# Antibody Fv design against a YlxR family protein

The target was a YlxR family protein from unclassified Caldilineaceae. The site was a mostly helical surface with adjoining loops, presenting both nonpolar and charged side chains.

Target sequence: MAKRGKGSKQGRNAFKAPQRMCIACRESDGKRDLIRLVRVADGVLLDETGKKAGRGAYIHPQATCWERALAGALIQKALRTKISADNLTTLSASVSTLLQVSDETA

Starting Fv: VH: EVQLVESGGGLVQPGGSLRLSCAASEFTISYVAMSWVRQAPGKGLEWVSVIYFLGSIYYADSVKGRFTISRDNSKNTLYLQMNSLRAEDTGVYYCARLPSNDNGYWGQGTLVTVSS VL: DIQMTQSPSSLSASVGDRVTITCQASQDIREELNWYQQKPGKAPKLLIFDADNLATGVPSRFSASGSGTDFTFTISSLQPEDIATYYCHQLKDMPLTFGQGTRLEIK

Co-folded model of the target and the binder:
Amino acid sequence: MAKRGKGSKQGRNAFKAPQRMCIACRESDGKRDLIRLVRVADGVLLDETGKKAGRGAYIHPQATCWERALAGALIQKALRTKISADNLTTLSASVSTLLQVSDETA
Amino acid sequence: EVQLVESGGGLVQPGGSLRLSCAASEFTISYVAMSWVRQAPGKGLEWVSVIYFLGSIYYADSVKGRFTISRDNSKNTLYLQMNSLRAEDTGVYYCARLPSNDNGYWGQGTLVTVSS
Amino acid sequence: DIQMTQSPSSLSASVGDRVTITCQASQDIREELNWYQQKPGKAPKLLIFDADNLATGVPSRFSASGSGTDFTFTISSLQPEDIATYYCHQLKDMPLTFGQGTRLEIK
């Protein structure tokens, strides 16, 4: 039995991308529209390709989602790992670069 | 050892201004959420303002329009500019780093007294 | 605004007792609640964040649980150094409100 489409226009298999829930806002989106974090042996990294092995979590590329995810325990809970101070520094810096508009466009 | 050191408190008349500073060490303030929390003598804690690492800023209604939170990343310092001060603004002002999948931290506080 | 109500407002207990403090939110705050300890004359200290995560260096006699609107903070065996006022603090929505505090004393 086919599911009804959720978009305003029907007909294509455009909705076949895997869905993931953003850990910050709890809303689902296509996996490619979210940024993946991955737990590796030495901590938590942004997984830009989506292909690193390990437990993953997903967050929208929006300031409000990241500000919330990095305040509290959302990443720690989702990835079942503590985040060291050095790891937090590298994540915050990476996210700031990823989400900030370049000086040319500011 | 993470440290937060507040300064700039003092005695000021109603309608006056003060600027509080909070110098942070052992972490970069622009990578975490930073907050001001105050406590009137003998009373509980009251949230005043927060700045998140990407720059989103929020205020308690009681200070909106009068107080301004800011940070200087080159000095690793958080500020609270307090204008149009009132007697009910009297209290100890704490600088706090919100938990960021890790511990939260508080400074020692700086006393602000608004009195004629 | 989300109101945070702590119970009780104060209590006395003996060394070794199990102590329980509750915090009730006026709206669903998921698990976005922290617990702080403030000893007389001192700055607050984080004990528990996001409902049930014990902060590093905090003794294991401290624990907490809850989600939604009802939250519980527990000291399993009260020690003399636990004399303090305890606050819950919600971080779900602005303004980031605190509970009114619970003053804990030793009998």

All structures, and every gain, loss or tie described here, were computed rather than measured. Antibody residues carry a VH or VL label and are numbered sequentially along each chain; unlabelled residues belong to the target. Each step was built on and compared with the reference, the best design up to that point.

## CDR-H2 and the helices around E67

Step 1 made VH F53→I, replacing a ring that rested against target W66, E67, L70, S92 and V95. The variant ranked far worse. No reliable complex was obtained, perhaps because the shorter, branched isoleucine could not span this patch.

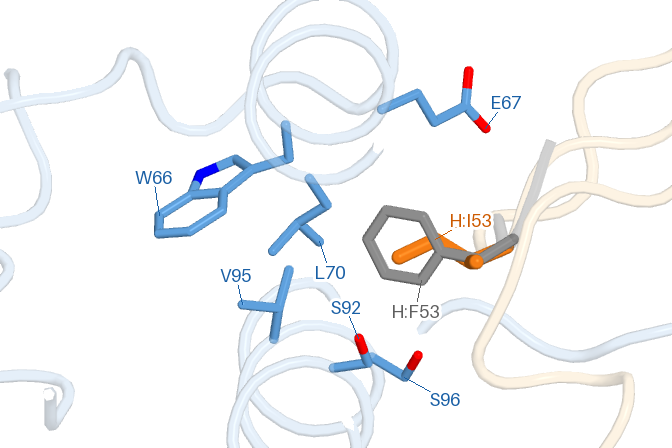
VH F53→I, with the old side chain in gray, the new one in orange, and target residues including W66, L70 and V95 in blue. Only one of the repeated predictions is pictured each time, with dashes for its possible hydrogen bonds; some don't hold up in repeat predictions, and the text doesn't count them.

Step 2 tried VH F53→W on the same patch and was computed to be unfavorable. Tryptophan reached the same residues, and the VL K92 backbone gained a hydrogen bond to R68. The contacts did not explain the loss, though the larger ring may have fitted less comfortably.

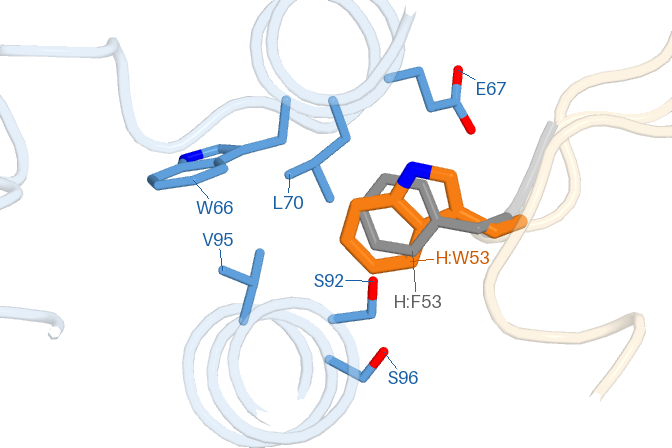
VH F53→W beside target W66, E67, L70, S92 and V95.

Step 3 was VH L54→V. The leucine lay against A63, E67 and S96, with its backbone hydrogen-bonded to E67. The mutation was predicted to diminish binding. Valine still touched A63 and E67 but lost S96 and the hydrogen bond, while E67 also lost contact with VH F53 and its bond to the VH S56 backbone. Branching close to the main chain may have unsettled the loop.

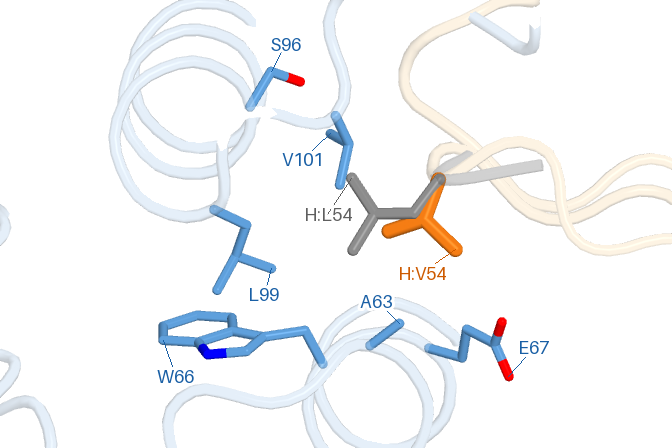
VH L54→V near target A63, E67 and S96.

Step 4, VH L54→K, replaced the same leucine and was predicted to be strongly deleterious. The Fv could not be placed with confidence. Despite the nearby acidic E67, this position seemed to need leucine's nonpolar shape more than a positive charge.

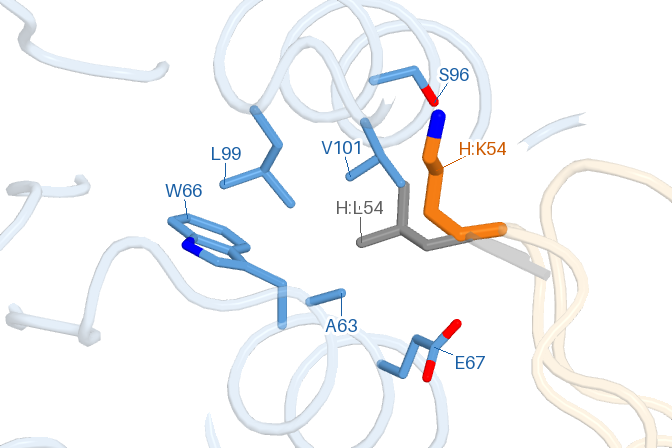
VH L54→K near target A63, E67 and S96.

Step 5 combined VH G55→I and VH S56→Y. The glycine only grazed E67, whereas the serine bonded to it through both backbone and hydroxyl. The pair ranked far worse, with no dependable binding geometry. Losing glycine's flexibility or serine's compact hydrogen bonding could each have been responsible.

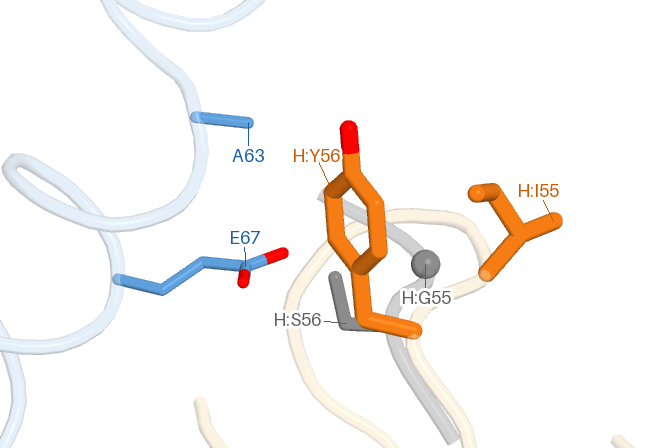
VH G55→I and VH S56→Y, overlaid on the reference pose beside target A63 and E67.

Step 6 paired VH F53→L, on the patch around W66 and L70, with VH G55→S at the edge of E67. It was computed to be highly unfavorable and gave no trustworthy complex. Loss of the aromatic ring would fit step 1, but the glycine mutation may also have contributed.

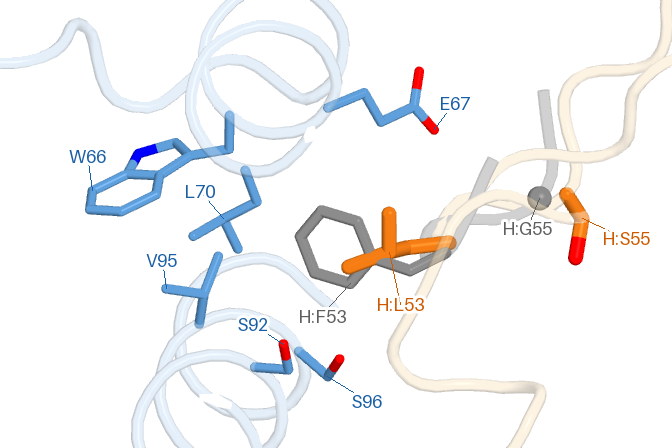
VH F53→L and VH G55→S, overlaid on the reference pose near target W66, E67 and L70.

Step 7, VH Y52→I, removed a ring that leaned on E67. It was predicted to diminish binding sharply. The pose became uncertain, suggesting that a branched aliphatic group could not replace a flat ring here.

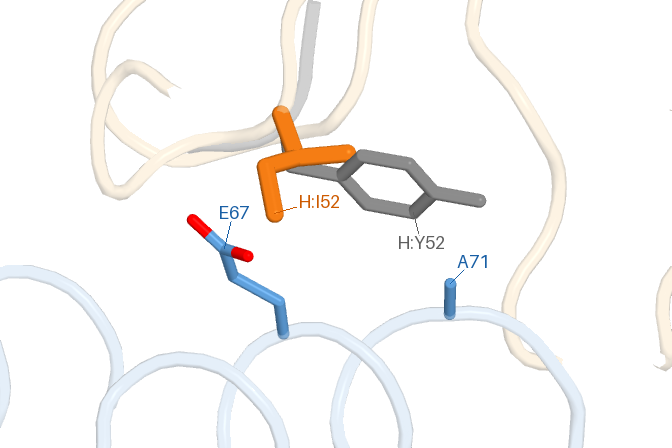
VH Y52→I, overlaid on the reference pose with target E67 and A71.

## The loops facing E67–G72 and L88–A93

Step 8 changed that same tyrosine with VH Y52→H and added VL L91→W, where leucine had no consistent target contact. The result was predicted to be neutral, and neither mutation was kept. Histidine stayed against E67, and tryptophan reached R68, A71 and G72. The VL K92 backbone gained a bond to R68, while the VH L54 backbone lost its bond to E67. Gains and losses may have cancelled.

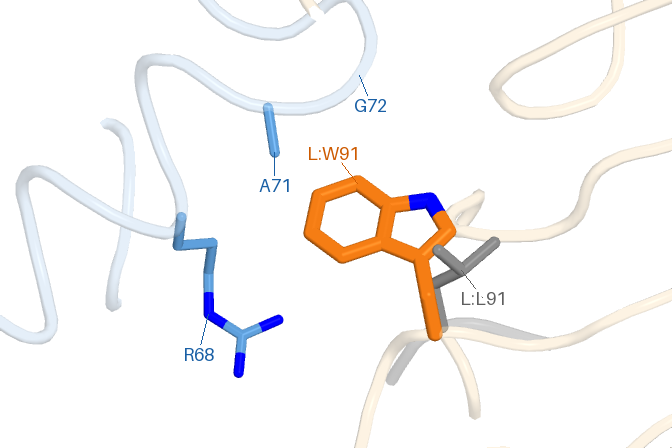
VL L91→W beside target R68, A71 and G72.

Step 9 made VH S100→K, at a CDR-H3 serine nestled against L88. It ranked far worse, and no convincing complex emerged. There was probably little room for a long, charged side chain beside that leucine.

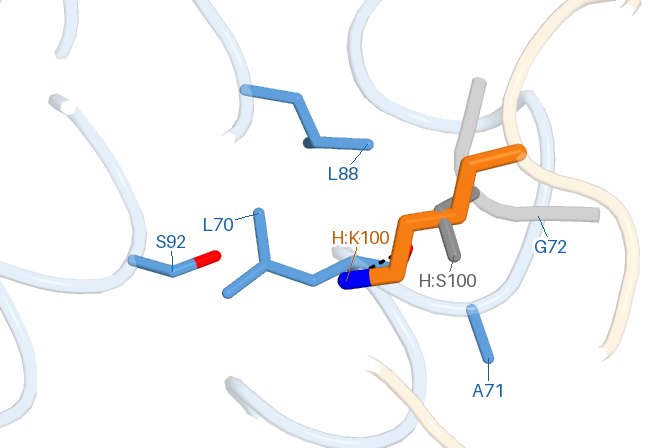
VH S100→K among target L70, G72, L88 and S92.

Step 10 joined VH Y31→L with VH P99→K. The tyrosine covered T89, S92 and A93 and bonded to S92 through its backbone; the proline shared a main-chain hydrogen bond with G72. The combination was computed to be unfavorable. Leucine preserved the tyrosine's contacts, but lysine lost the G72 bond and merely brushed L70 and A71, while VH N101 left I83. This pointed to a disturbed CDR-H3, although neither mutation was tested alone.

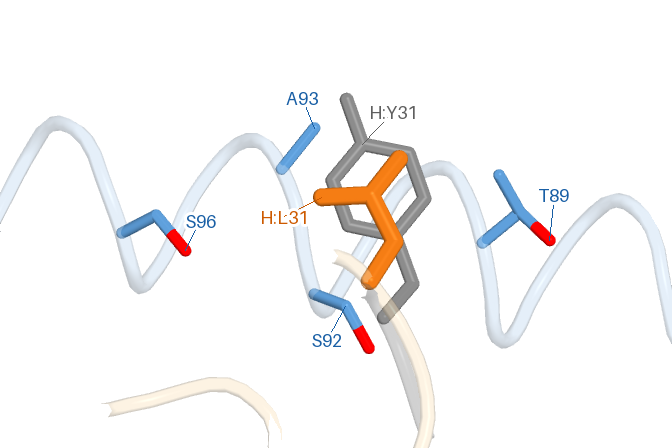
VH Y31→L against target T89, S92 and A93.

Step 11 replaced the same tyrosine with VH Y31→R, alongside VH D102→L, whose aspartate had no lasting contact. The variant ranked about the same and was not retained. Arginine kept the tyrosine's contacts, and leucine reached A85 and L88. The contacts did not reveal why this extra packing brought no net gain.

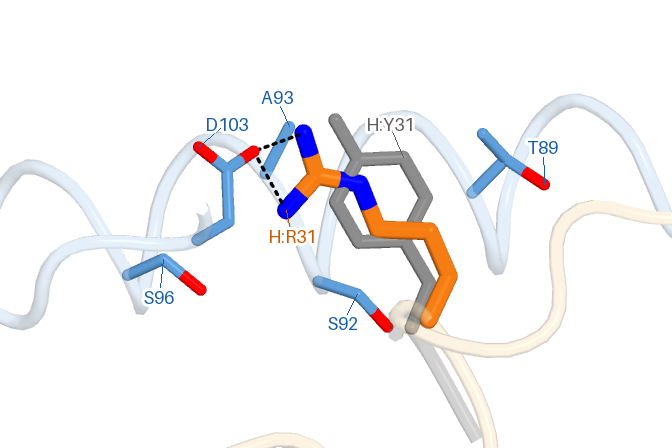
VH Y31→R near target T89, S92, A93 and D103.

Step 12, VH S56→D, changed the serine that hydrogen-bonded to E67. It was predicted to be strongly deleterious, leaving no reliable pose. Repulsion between the new carboxylate and E67 was a likely cause; together with step 5, this suggested a need for a small hydrogen-bond donor.

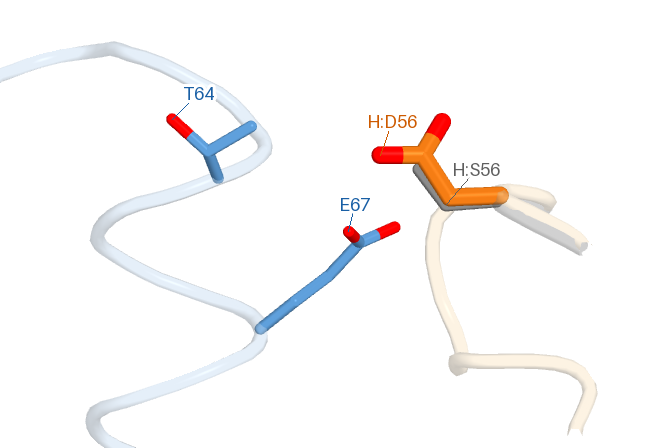
VH S56→D, overlaid on the reference pose beside target T64 and E67.

## CDR-L1 at R26 and R68

Step 13 introduced VL R30→W. The arginine bonded to the A24 backbone and lay against R26, with its positive charge close to those of R26 and R68. The mutation was predicted to boost binding, and the variant became the reference. Tryptophan gave up the A24 bond and settled against C25, R26 and R68. It probably relieved repulsion while offering an aromatic face, which suits arginine side chains. The VL K92 backbone bond to R68 also appeared, but it had done so in steps 2 and 8 without an overall gain.

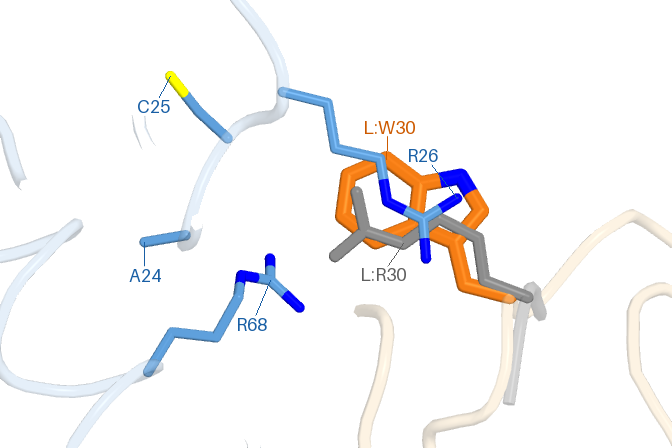
VL R30→W beside target A24, C25, R26 and R68.

## CDR-L2 and the heavy-chain loops across the helices

Step 14 added VH N101→F and VL N53→V. In the new reference, VH N101 touched A73 and I83 and hydrogen-bonded to the backbones of A69, G72 and Q76, while VL N53 bonded to Q76. The pair was predicted to be beneficial, and both were carried forward. Phenylalanine sat among L70, I75, Q76, I83 and L88, with its backbone bonded to G72 and Q76. Valine only skimmed A73 and K77. Filling a largely nonpolar pocket plausibly outweighed the lost hydrogen bonds, but the two mutations' effects were not separated.

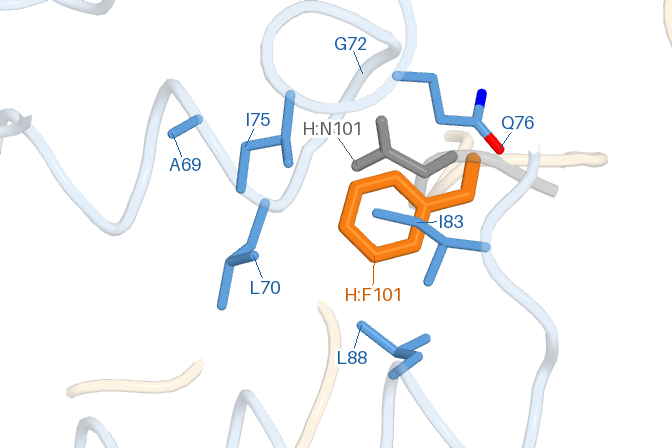
VH N101→F among target L70, I75, Q76, I83 and L88.

Step 15 combined VH L54→F and VL D50→S. The leucine now touched target A63, E67, S96 and V101. The aspartate lay against G72 and A73, bonding to the A73 backbone and, through its own backbone, to K77. The variant ranked far worse and was dropped. Phenylalanine gained V95 and L99 but left target V101, and serine kept only the K77 bond. VH F53 lost V95, VH S100 lost a bond to the L70 backbone, and the salt bridge from VL E32 to R68 broke. Either mutation may have shifted the Fv on the target.

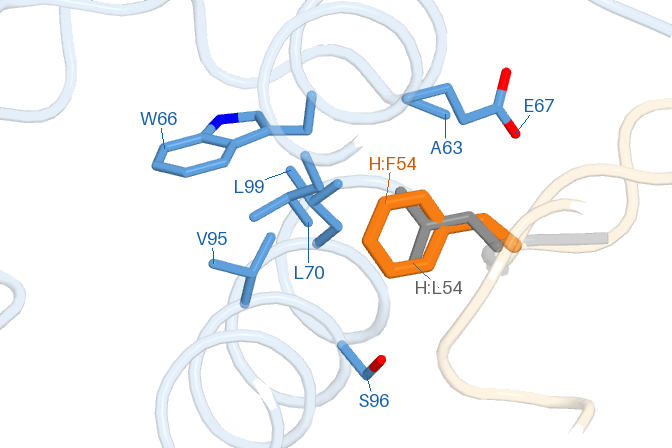
VH L54→F near target A63, E67, V95, S96 and L99.

## The whole interface

The best design came from step 14 and carried VL R30→W, VH N101→F and VL N53→V. It ranked far better than the starting Fv, and its interface was modelled with confidence.

Final Fv: VH: EVQLVESGGGLVQPGGSLRLSCAASEFTISYVAMSWVRQAPGKGLEWVSVIYFLGSIYYADSVKGRFTISRDNSKNTLYLQMNSLRAEDTGVYYCARLPSFDNGYWGQGTLVTVSS VL: DIQMTQSPSSLSASVGDRVTITCQASQDIWEELNWYQQKPGKAPKLLIFDADVLATGVPSRFSASGSGTDFTFTISSLQPEDIATYYCHQLKDMPLTFGQGTRLEIK

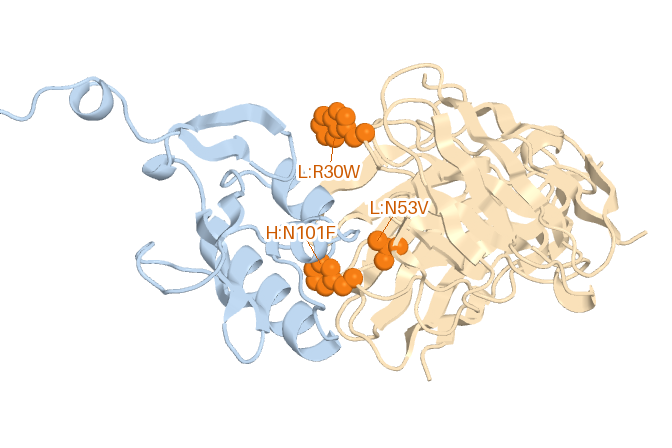
The final complex, with the target in pale blue, the Fv in pale orange and the mutated side chains as orange spheres.

The predictions favored keeping CDR-H2 intact around E67: a flat ring at VH 52, phenylalanine at VH 53, leucine at VH 54 and serine at VH 56. Glycine at VH 55, proline at VH 99 and aspartate at VL 50 also looked worth preserving, though each was changed only in a pair. VH 31 held its contacts with varied side chains.

They also favored tryptophan at VL 30, facing R26 and R68, and phenylalanine at VH 101 in the nonpolar pocket, accompanied by valine at VL 53. Acidic VL E31, VL E32 and VL D52 complemented target R26, R68 and K77 with salt bridges. The predictions argued against placing like charges beside E67 or the target arginines, putting lysine at VH 54 or VH 100, and resizing VH F53 or VH L54.